Researcher: The target is thioredoxin, a small redox protein, from unclassified Synechococcaceae. Where does the 66-residue minibinder sit on it?

Target: MQTKVDSFHQALLTASPFVLVNVGAPWCGLCRLIDPVMDHLSIEWSGSLSVIRIDAEKNFHWAHRQQIRVLPTLILYKEGEELARLTGLSSRQEVIHQCEQLLLQHLLGSAC

Starting binder: PPPMSKETAIEYYRLYRKYRYSLDRIENGDYDEEDDEVYNFDPSAMTPEQLAMAKAGLEYLKSLAA

Structure prediction before any mutation:
Amino acid sequence: MQTKVDSFHQALLTASPFVLVNVGAPWCGLCRLIDPVMDHLSIEWSGSLSVIRIDAEKNFHWAHRQQIRVLPTLILYKEGEELARLTGLSSRQEVIHQCEQLLLQHLLGSAC
Amino acid sequence: PPPMSKETAIEYYRLYRKYRYSLDRIENGDYDEEDDEVYNFDPSAMTPEQLAMAKAGLEYLKSLAA
């Protein structure tokens, strides 16, 4: 069962202090190419970051309310509040670099 | 070895990331050839000392995180 809005809210409340949401779809080629990147981030930053995948087609109303216009869309939350989004990503290498910058900016910035 | 600083730890983290991704590529074959940094990285070339320093970079950054 994929994540729904209620399960999504629970994940934000029970997960690590930071949550990175990977919004994608099965037909999205880049979405599939970045799954290993998301897995690596979850392992590397365990204790500080959790990664959650949401299928935008199976959660169309949620995706519409979030104004998801392109896939993949990556959304960083801190304690349930959205901090930033990455959209318009065109390659796996760009995802790796942009995610690194985003995490170092926000996770370390919280520590001062 | 240089003393651990935020900037040094980031460089070690990037090295550790390349190591982990290239191990995953070898074991699972899930990476494409367009990712030249990972595709061309040989994880067997890292010494245990180099790997320990790379991992220490990540742990240092995590110690700064809230």
């Amino acid at each position: 069962m994929q994540t729904k809005v209620d399960s999504f809210h629970q994940a934000l409340l029970t997960a690590s202090p930071f949550v990175l949401v990977n919004v994608g779809a099965p037909w999205c080629g880049l979405c599939r190419l970045i799954d290993p990147v998301m897995d690596h981030l979850s392992i590397e930053w365990s204790g500080s970051l959790s990664v959650i995948r949401i299928d935008a087609e199976k959660n169309f109303h949620w995706a519409h309310r979030q104004q998801i216009r392109v896939l993949p869309t990556l959304i960083l939350y801190k304690e349930g509040e959205e901090l930033a989004r990455l959209t318009g990503l065109s390659s796996r290498q760009e995802v790796i670099h942009q995610c690194e910058q985003l995490l170092l900016q926000h996770l370390l910035g919280s520590a001062c | 070895p240089p003393p651990m600083s935020k900037e040094t730890a980031i460089e070690y983290y990037r090295l550790y990331r390349k190591y982990r991704y290239s191990l995953d590529r070898i074991e699972n074959g899930d990476y494409d050839e367009e990712d030249d940094e990972v595709y061309n990285f040989d994880p067997s070339a890292m010494t245990p000392e180099q790997l320990a320093m790379a991992k220490a970079g990540l742990e240092y950054l995590k110690s700064l995180a809230a």

Modeller: On a mostly helical surface, where the target's nonpolar W45, I96 and L104 lie among charged E44, R92 and E100. The binder meets it with two helices and a loop. All structures and binding outcomes here are computed predictions, not measurements. Each trial is compared with the reference, the best design so far.

Researcher: Is the interaction likely to be reinforced by L58->M/A65->K?

Modeller: No, likely badly undermined. In helix 2, L58 rests against target E44 and W45, and A65 against target L107. The variant has no reliable placement, and neither change can be blamed alone.

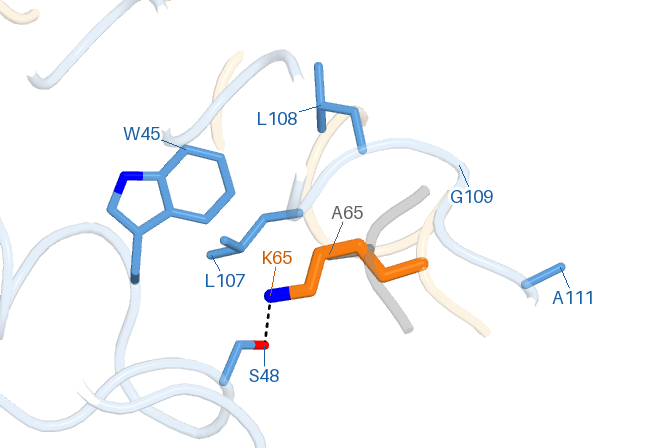
A65->K, with the old side chain gray, the new one orange, and target residues including W45, L107 and L108 blue. These views use one predicted model apiece and draw its polar contacts as dashes; the description keeps to bonds found in a majority of the models.

Researcher: Following K6->L/K62->R, how does the binder compare with the reference?

Modeller: It is predicted to bind better, so both changes stay. In helix 1, K6 lies against target L108, whereas leucine only grazes target L108 and A111. In helix 2, arginine keeps the packing on target E44 and W45 and the hydrogen bond to E44's backbone, but loses that to target S46. Binder Y21 gains target V37, though the contacts don't clearly explain the improvement.

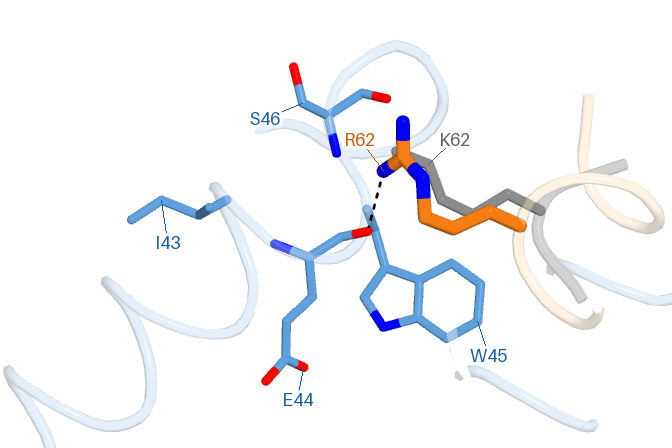
K62->R beside target E44, W45 and S46.

Researcher: Suppose L61->M is introduced. What happens to binding?

Modeller: It probably weakens greatly. Methionine keeps this helix 2 position's contact with target W45 and adds target L104 and L108, but binder Y13 stops packing on W45. The longer side chain may disturb that aromatic pairing.

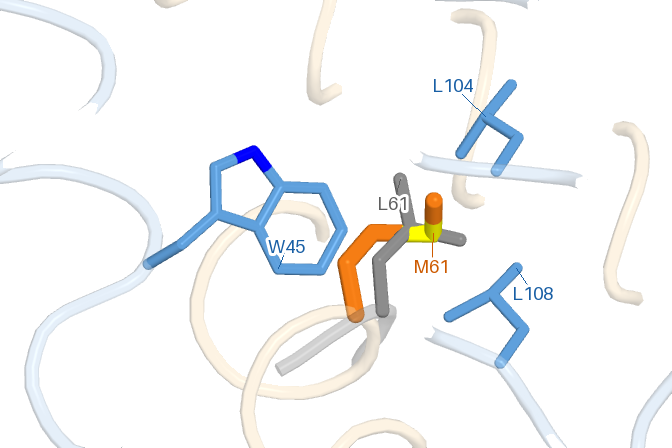
L61->M beside target W45, L104 and L108.

Researcher: Tell me whether E37->Y leaves binding better or worse.

Modeller: Neither; predicted binding looks about equal, so the reference stands. The loop glutamate brushes target Q93, while tyrosine lies against target Q93 and I96 without evident benefit.

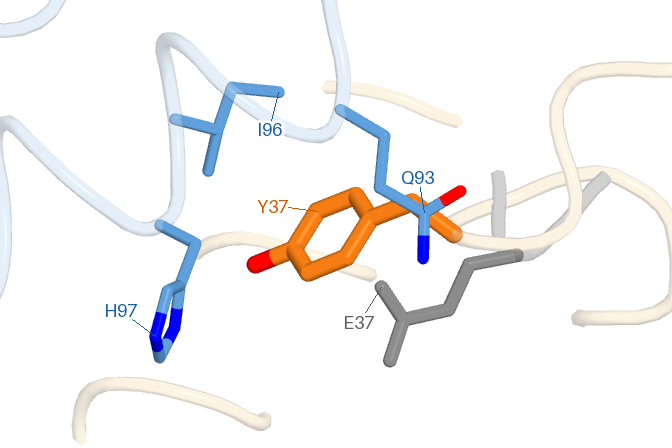
E37->Y beside target Q93, I96 and H97.

Researcher: Is Y21->F/L58->Y likely to reinforce the interaction?

Modeller: No, it is likely much weakened. In helix 1, phenylalanine retains target H40 and I96 but loses V37. Y58 adds a hydrogen bond to target E44's backbone, while binder L61 and A65 lose target W45 and L107, respectively. Either change could be responsible.

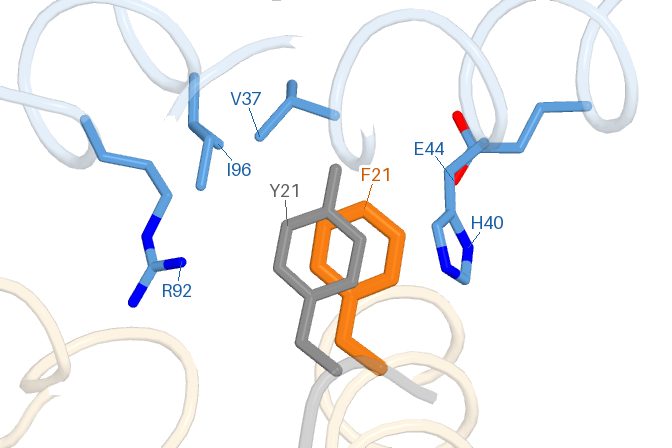
Y21->F beside target V37, H40 and I96.

Researcher: After D24->S/Y31->E, how does binding compare?

Modeller: It is predicted to be better, making this the reference. In helix 1, D24's hydrogen bond to target H40 gives way to a faint touch from serine. Neither residue at loop position 31 holds a steady contact. Binder Y21 loses target V37 but gains packing and a hydrogen bond with target E44, so the benefit may be indirect.

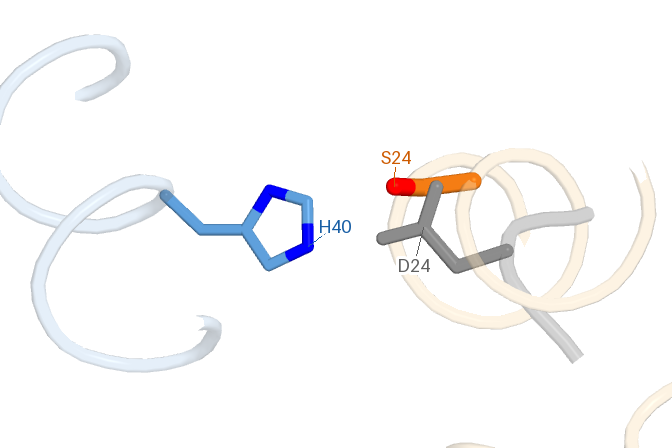
D24->S beside target H40.

Researcher: What would happen with R14->H/R20->F?

Modeller: Binding would probably weaken sharply. These helix 1 arginines form salt bridges, R14 with target E100 and R20 with target E44. The variant cannot be placed confidently, plausibly because it loses positive charge facing those acids.

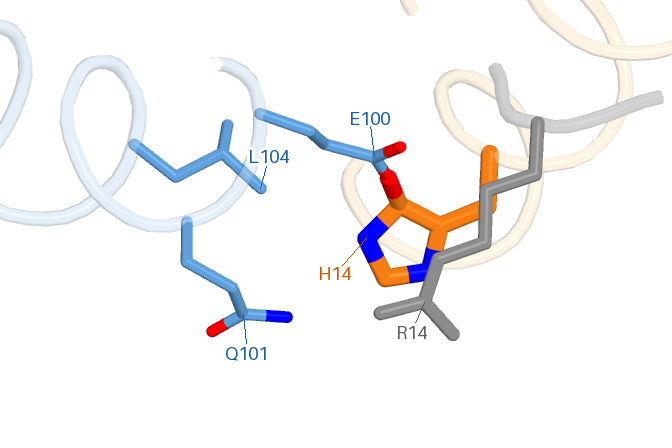
R14->H beside target E100, Q101 and L104.

Researcher: Does Y39->D leave binding better or worse?

Modeller: Far worse, as modelled. The loop tyrosine lies against target R92 and I96, while aspartate makes no lasting contact. Covering that surface with a ring seems more useful than offering the arginine another negative charge.

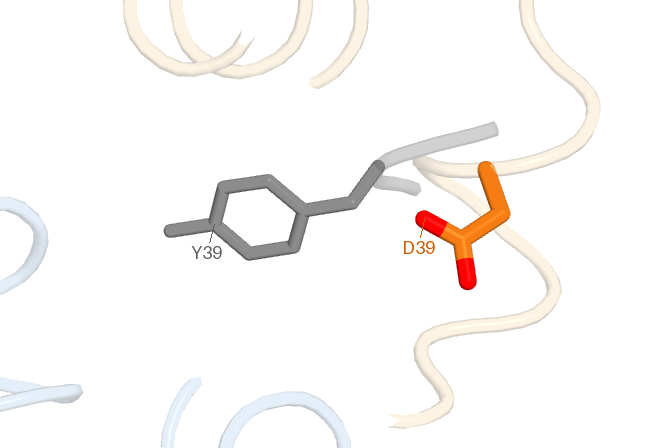
Y39->D, with the old binder laid onto the new pose and no target residue close enough to draw.

Researcher: Is the interaction likely to be reinforced by Y13->I/D36->T?

Modeller: No, likely severely undermined. Y13 in helix 1 packs against target E44 and W45 and hydrogen-bonds to E44; loop D36 forms a salt bridge with target R92. The changes remove both ring and charge, and no dependable pose emerges.

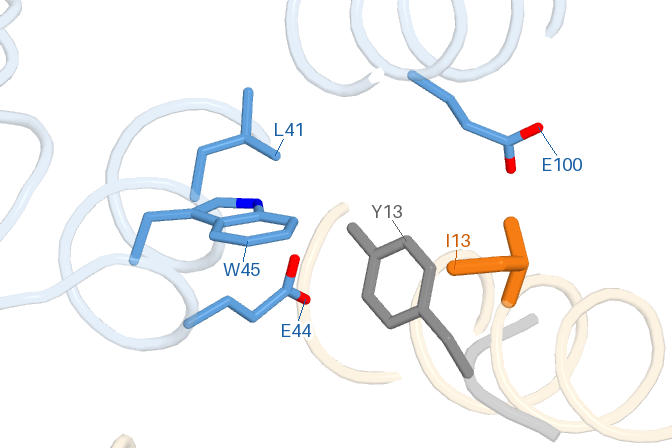
Y13->I near target E44 and W45, with the variant laid onto the earlier design's pose.

Researcher: Following L6->K/R62->K, how does the binder compare?

Modeller: It is predicted to bind far worse. Position 6 trades target A111 and C112 for L108, position 62 loses its hydrogen bond to target S46's backbone, and binder Y21 loses target E44. This reversal supports the earlier pair without separating its members.

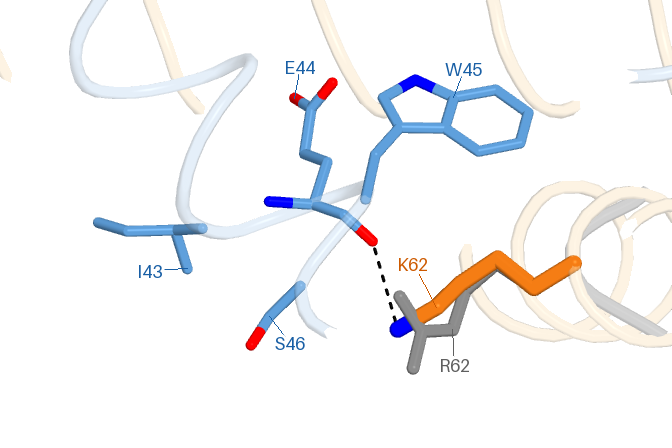
R62->K beside target E44, W45 and S46.

Researcher: Suppose Y21->H is introduced. What happens?

Modeller: Binding probably falls steeply. Tyrosine spans target H40, E44 and I96 and hydrogen-bonds to E44. With histidine the binder's placement is uncertain; the smaller, more polar ring may fail to bridge those residues.

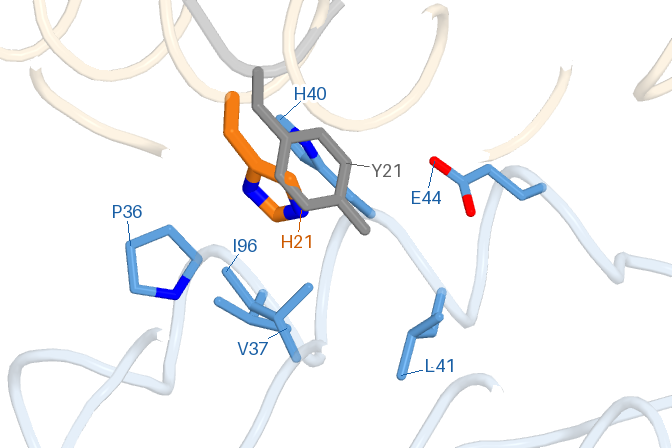
Y21->H beside target H40, E44 and I96.

Researcher: Tell me whether Y13->L/L64->Q leaves binding better or worse.

Modeller: Much worse, by prediction. Binder L64, in helix 2, only skims target L108, so losing Y13's ring and hydroxyl at target E44 and W45 is the likelier cause. Neither change is isolated, and the variant has no trustworthy pose.

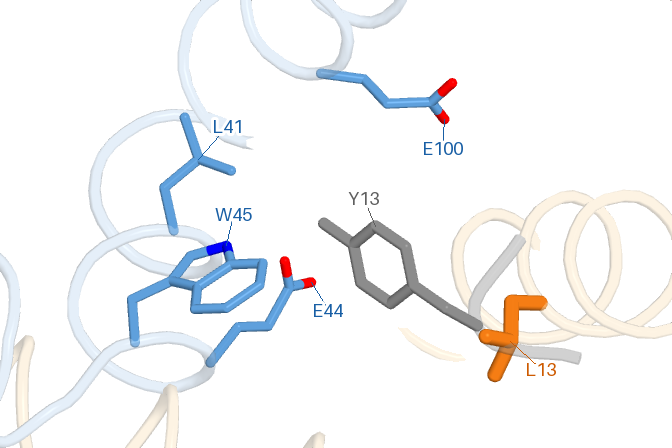
Y13->L near target E44 and W45, with the variant laid onto the earlier design's pose.

Researcher: Is I10->T/Y21->A likely to strengthen the interaction?

Modeller: No, it is likely greatly undermined. I10 in helix 1 covers target L104. Threonine is smaller and more polar, while alanine removes Y21's ring. Both could cost packing, though no clear pose shows it.

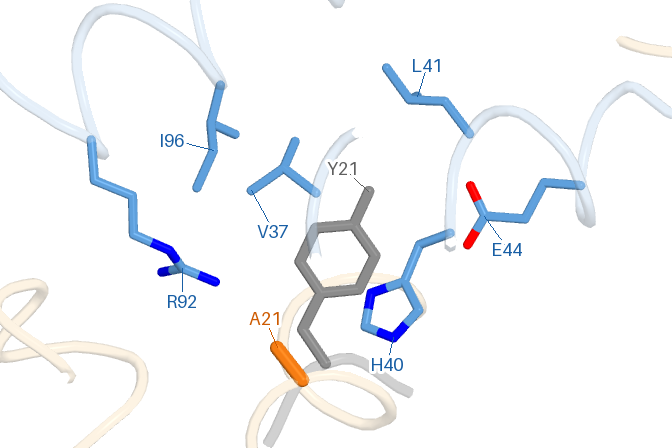
Y21->A beside target H40, E44 and I96.

Researcher: After R20->Q/L58->Y, how does binding compare?

Modeller: It is computed to be far worse, with no convincing placement. Glutamine lacks the charge for R20's salt bridge to target E44, and tyrosine adds bulk where L58 meets that same residue. Their effects can't be separated.

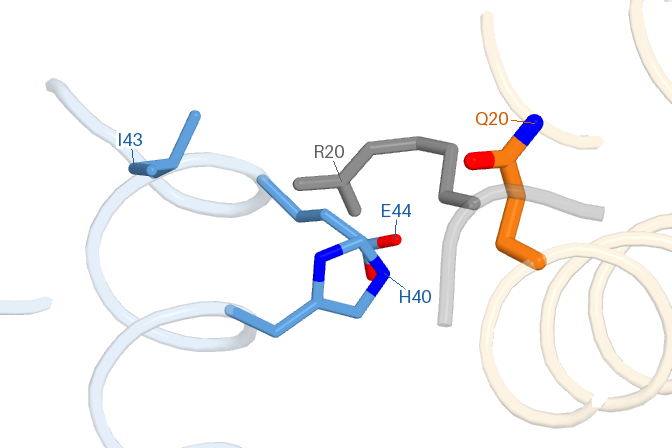
R20->Q beside target H40, I43 and E44.

Researcher: What would V38->Y do to binding?

Modeller: It would likely improve it, and the change is kept. The loop valine contacts target I96; tyrosine also reaches target H97, probably covering more of that helix. Binder Y13 gains a hydrogen bond to target W45, and binder R17 leaves target I96 and forms a salt bridge with target E44.

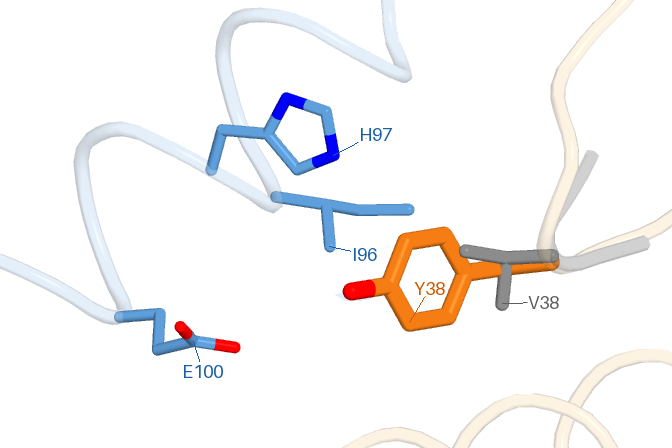
V38->Y beside target I96, H97 and E100.

Researcher: Does Y21->S/Y38->G leave binding better or worse?

Modeller: Far worse, as predicted. Both tyrosines lean on target I96, which serine and glycine are probably too small to cover. No reliable arrangement emerges.

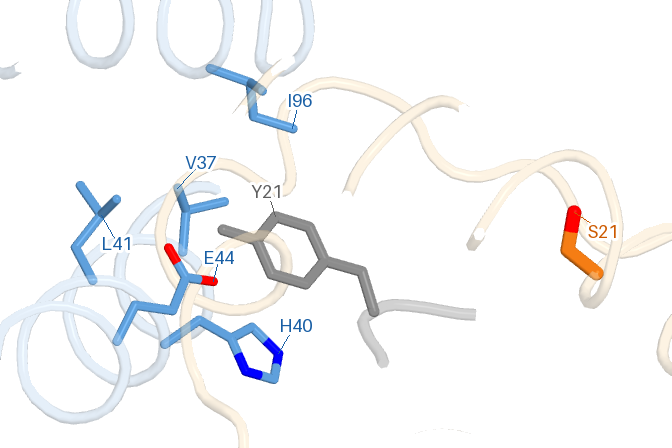
Y21->S near target H40, E44 and I96, with the variant laid onto the earlier design's pose.

Researcher: Is the interaction likely to be reinforced by Y38->H/A66->L?

Modeller: No, likely undermined. Histidine keeps target I96 but loses H97, and the bonds that binder Y13 and R17 gained with Y38 disappear. At the binder's tail, where alanine has no steady partner, leucine meets target F18 and makes backbone hydrogen bonds to target S48 and L107. Those additions apparently don't compensate.

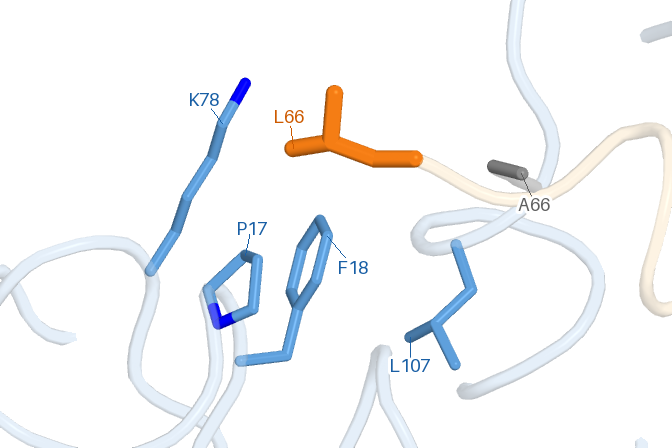
A66->L near target F18 and L107, with the old binder laid onto the new pose.

Researcher: Following E34->W, how does the binder compare?

Modeller: It is expected to bind worse. The loop glutamate contacts target L33 and R92 and hydrogen-bonds to R92's backbone. Tryptophan keeps only the R92 packing, and binder D32 loses its salt bridge there. An acidic side chain seems to suit this spot better than a bulky ring.

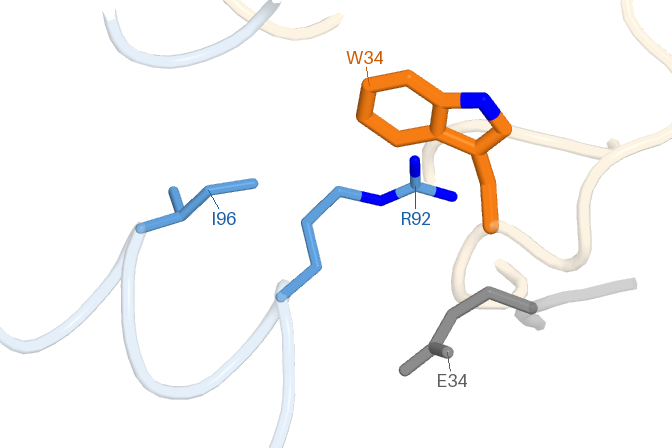
E34->W near target R92 and I96, with the old binder laid onto the new pose.

Researcher: Which design is best overall?

Modeller: The one carrying K6->L/D24->S/Y31->E/V38->Y/K62->R. It is predicted to bind far better than the start, with a confidently modelled interface.

Final binder: PPPMSLETAIEYYRLYRKYRYSLSRIENGDEDEEDDEYYNFDPSAMTPEQLAMAKAGLEYLRSLAA

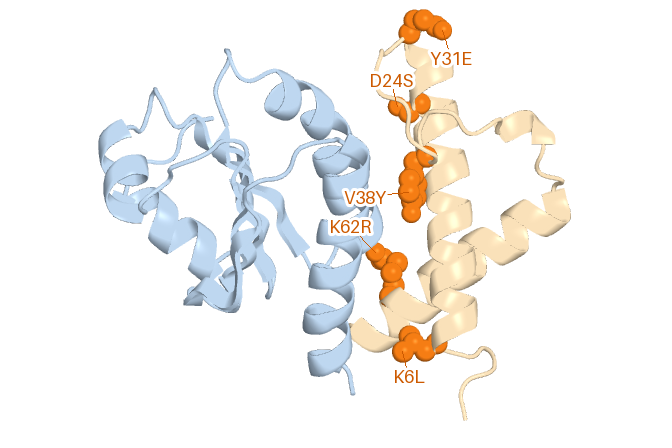
The final complex, with the target pale blue, the binder pale orange, and side chains that differ from the start as orange spheres.

Researcher: What does this target want from a binder?

Modeller: The predictions favor tyrosines, which combine broad packing with a polar tip: binder Y13 on target E44 and W45, and binder Y21, Y38 and Y39 around target I96. They favor complementary charges, with binder R14 and R17 facing target E100, R17 also reaching target E44, and acidic binder D32, E34 and D36 around target R92. Nonpolar binder I10, L58, L61 and A65 complete the packing, while binder R62, favored together with L6, hydrogen-bonds to the target's backbone.

They disfavor shrinking those tyrosines, methionine at binder position 61 and tryptophan at 34. Replacing binder R14, R20 or L58 also looks risky, although that evidence, like that for Y13, comes only from paired changes. Extra contacts alone don't ensure better predicted binding, especially when existing ones are lost.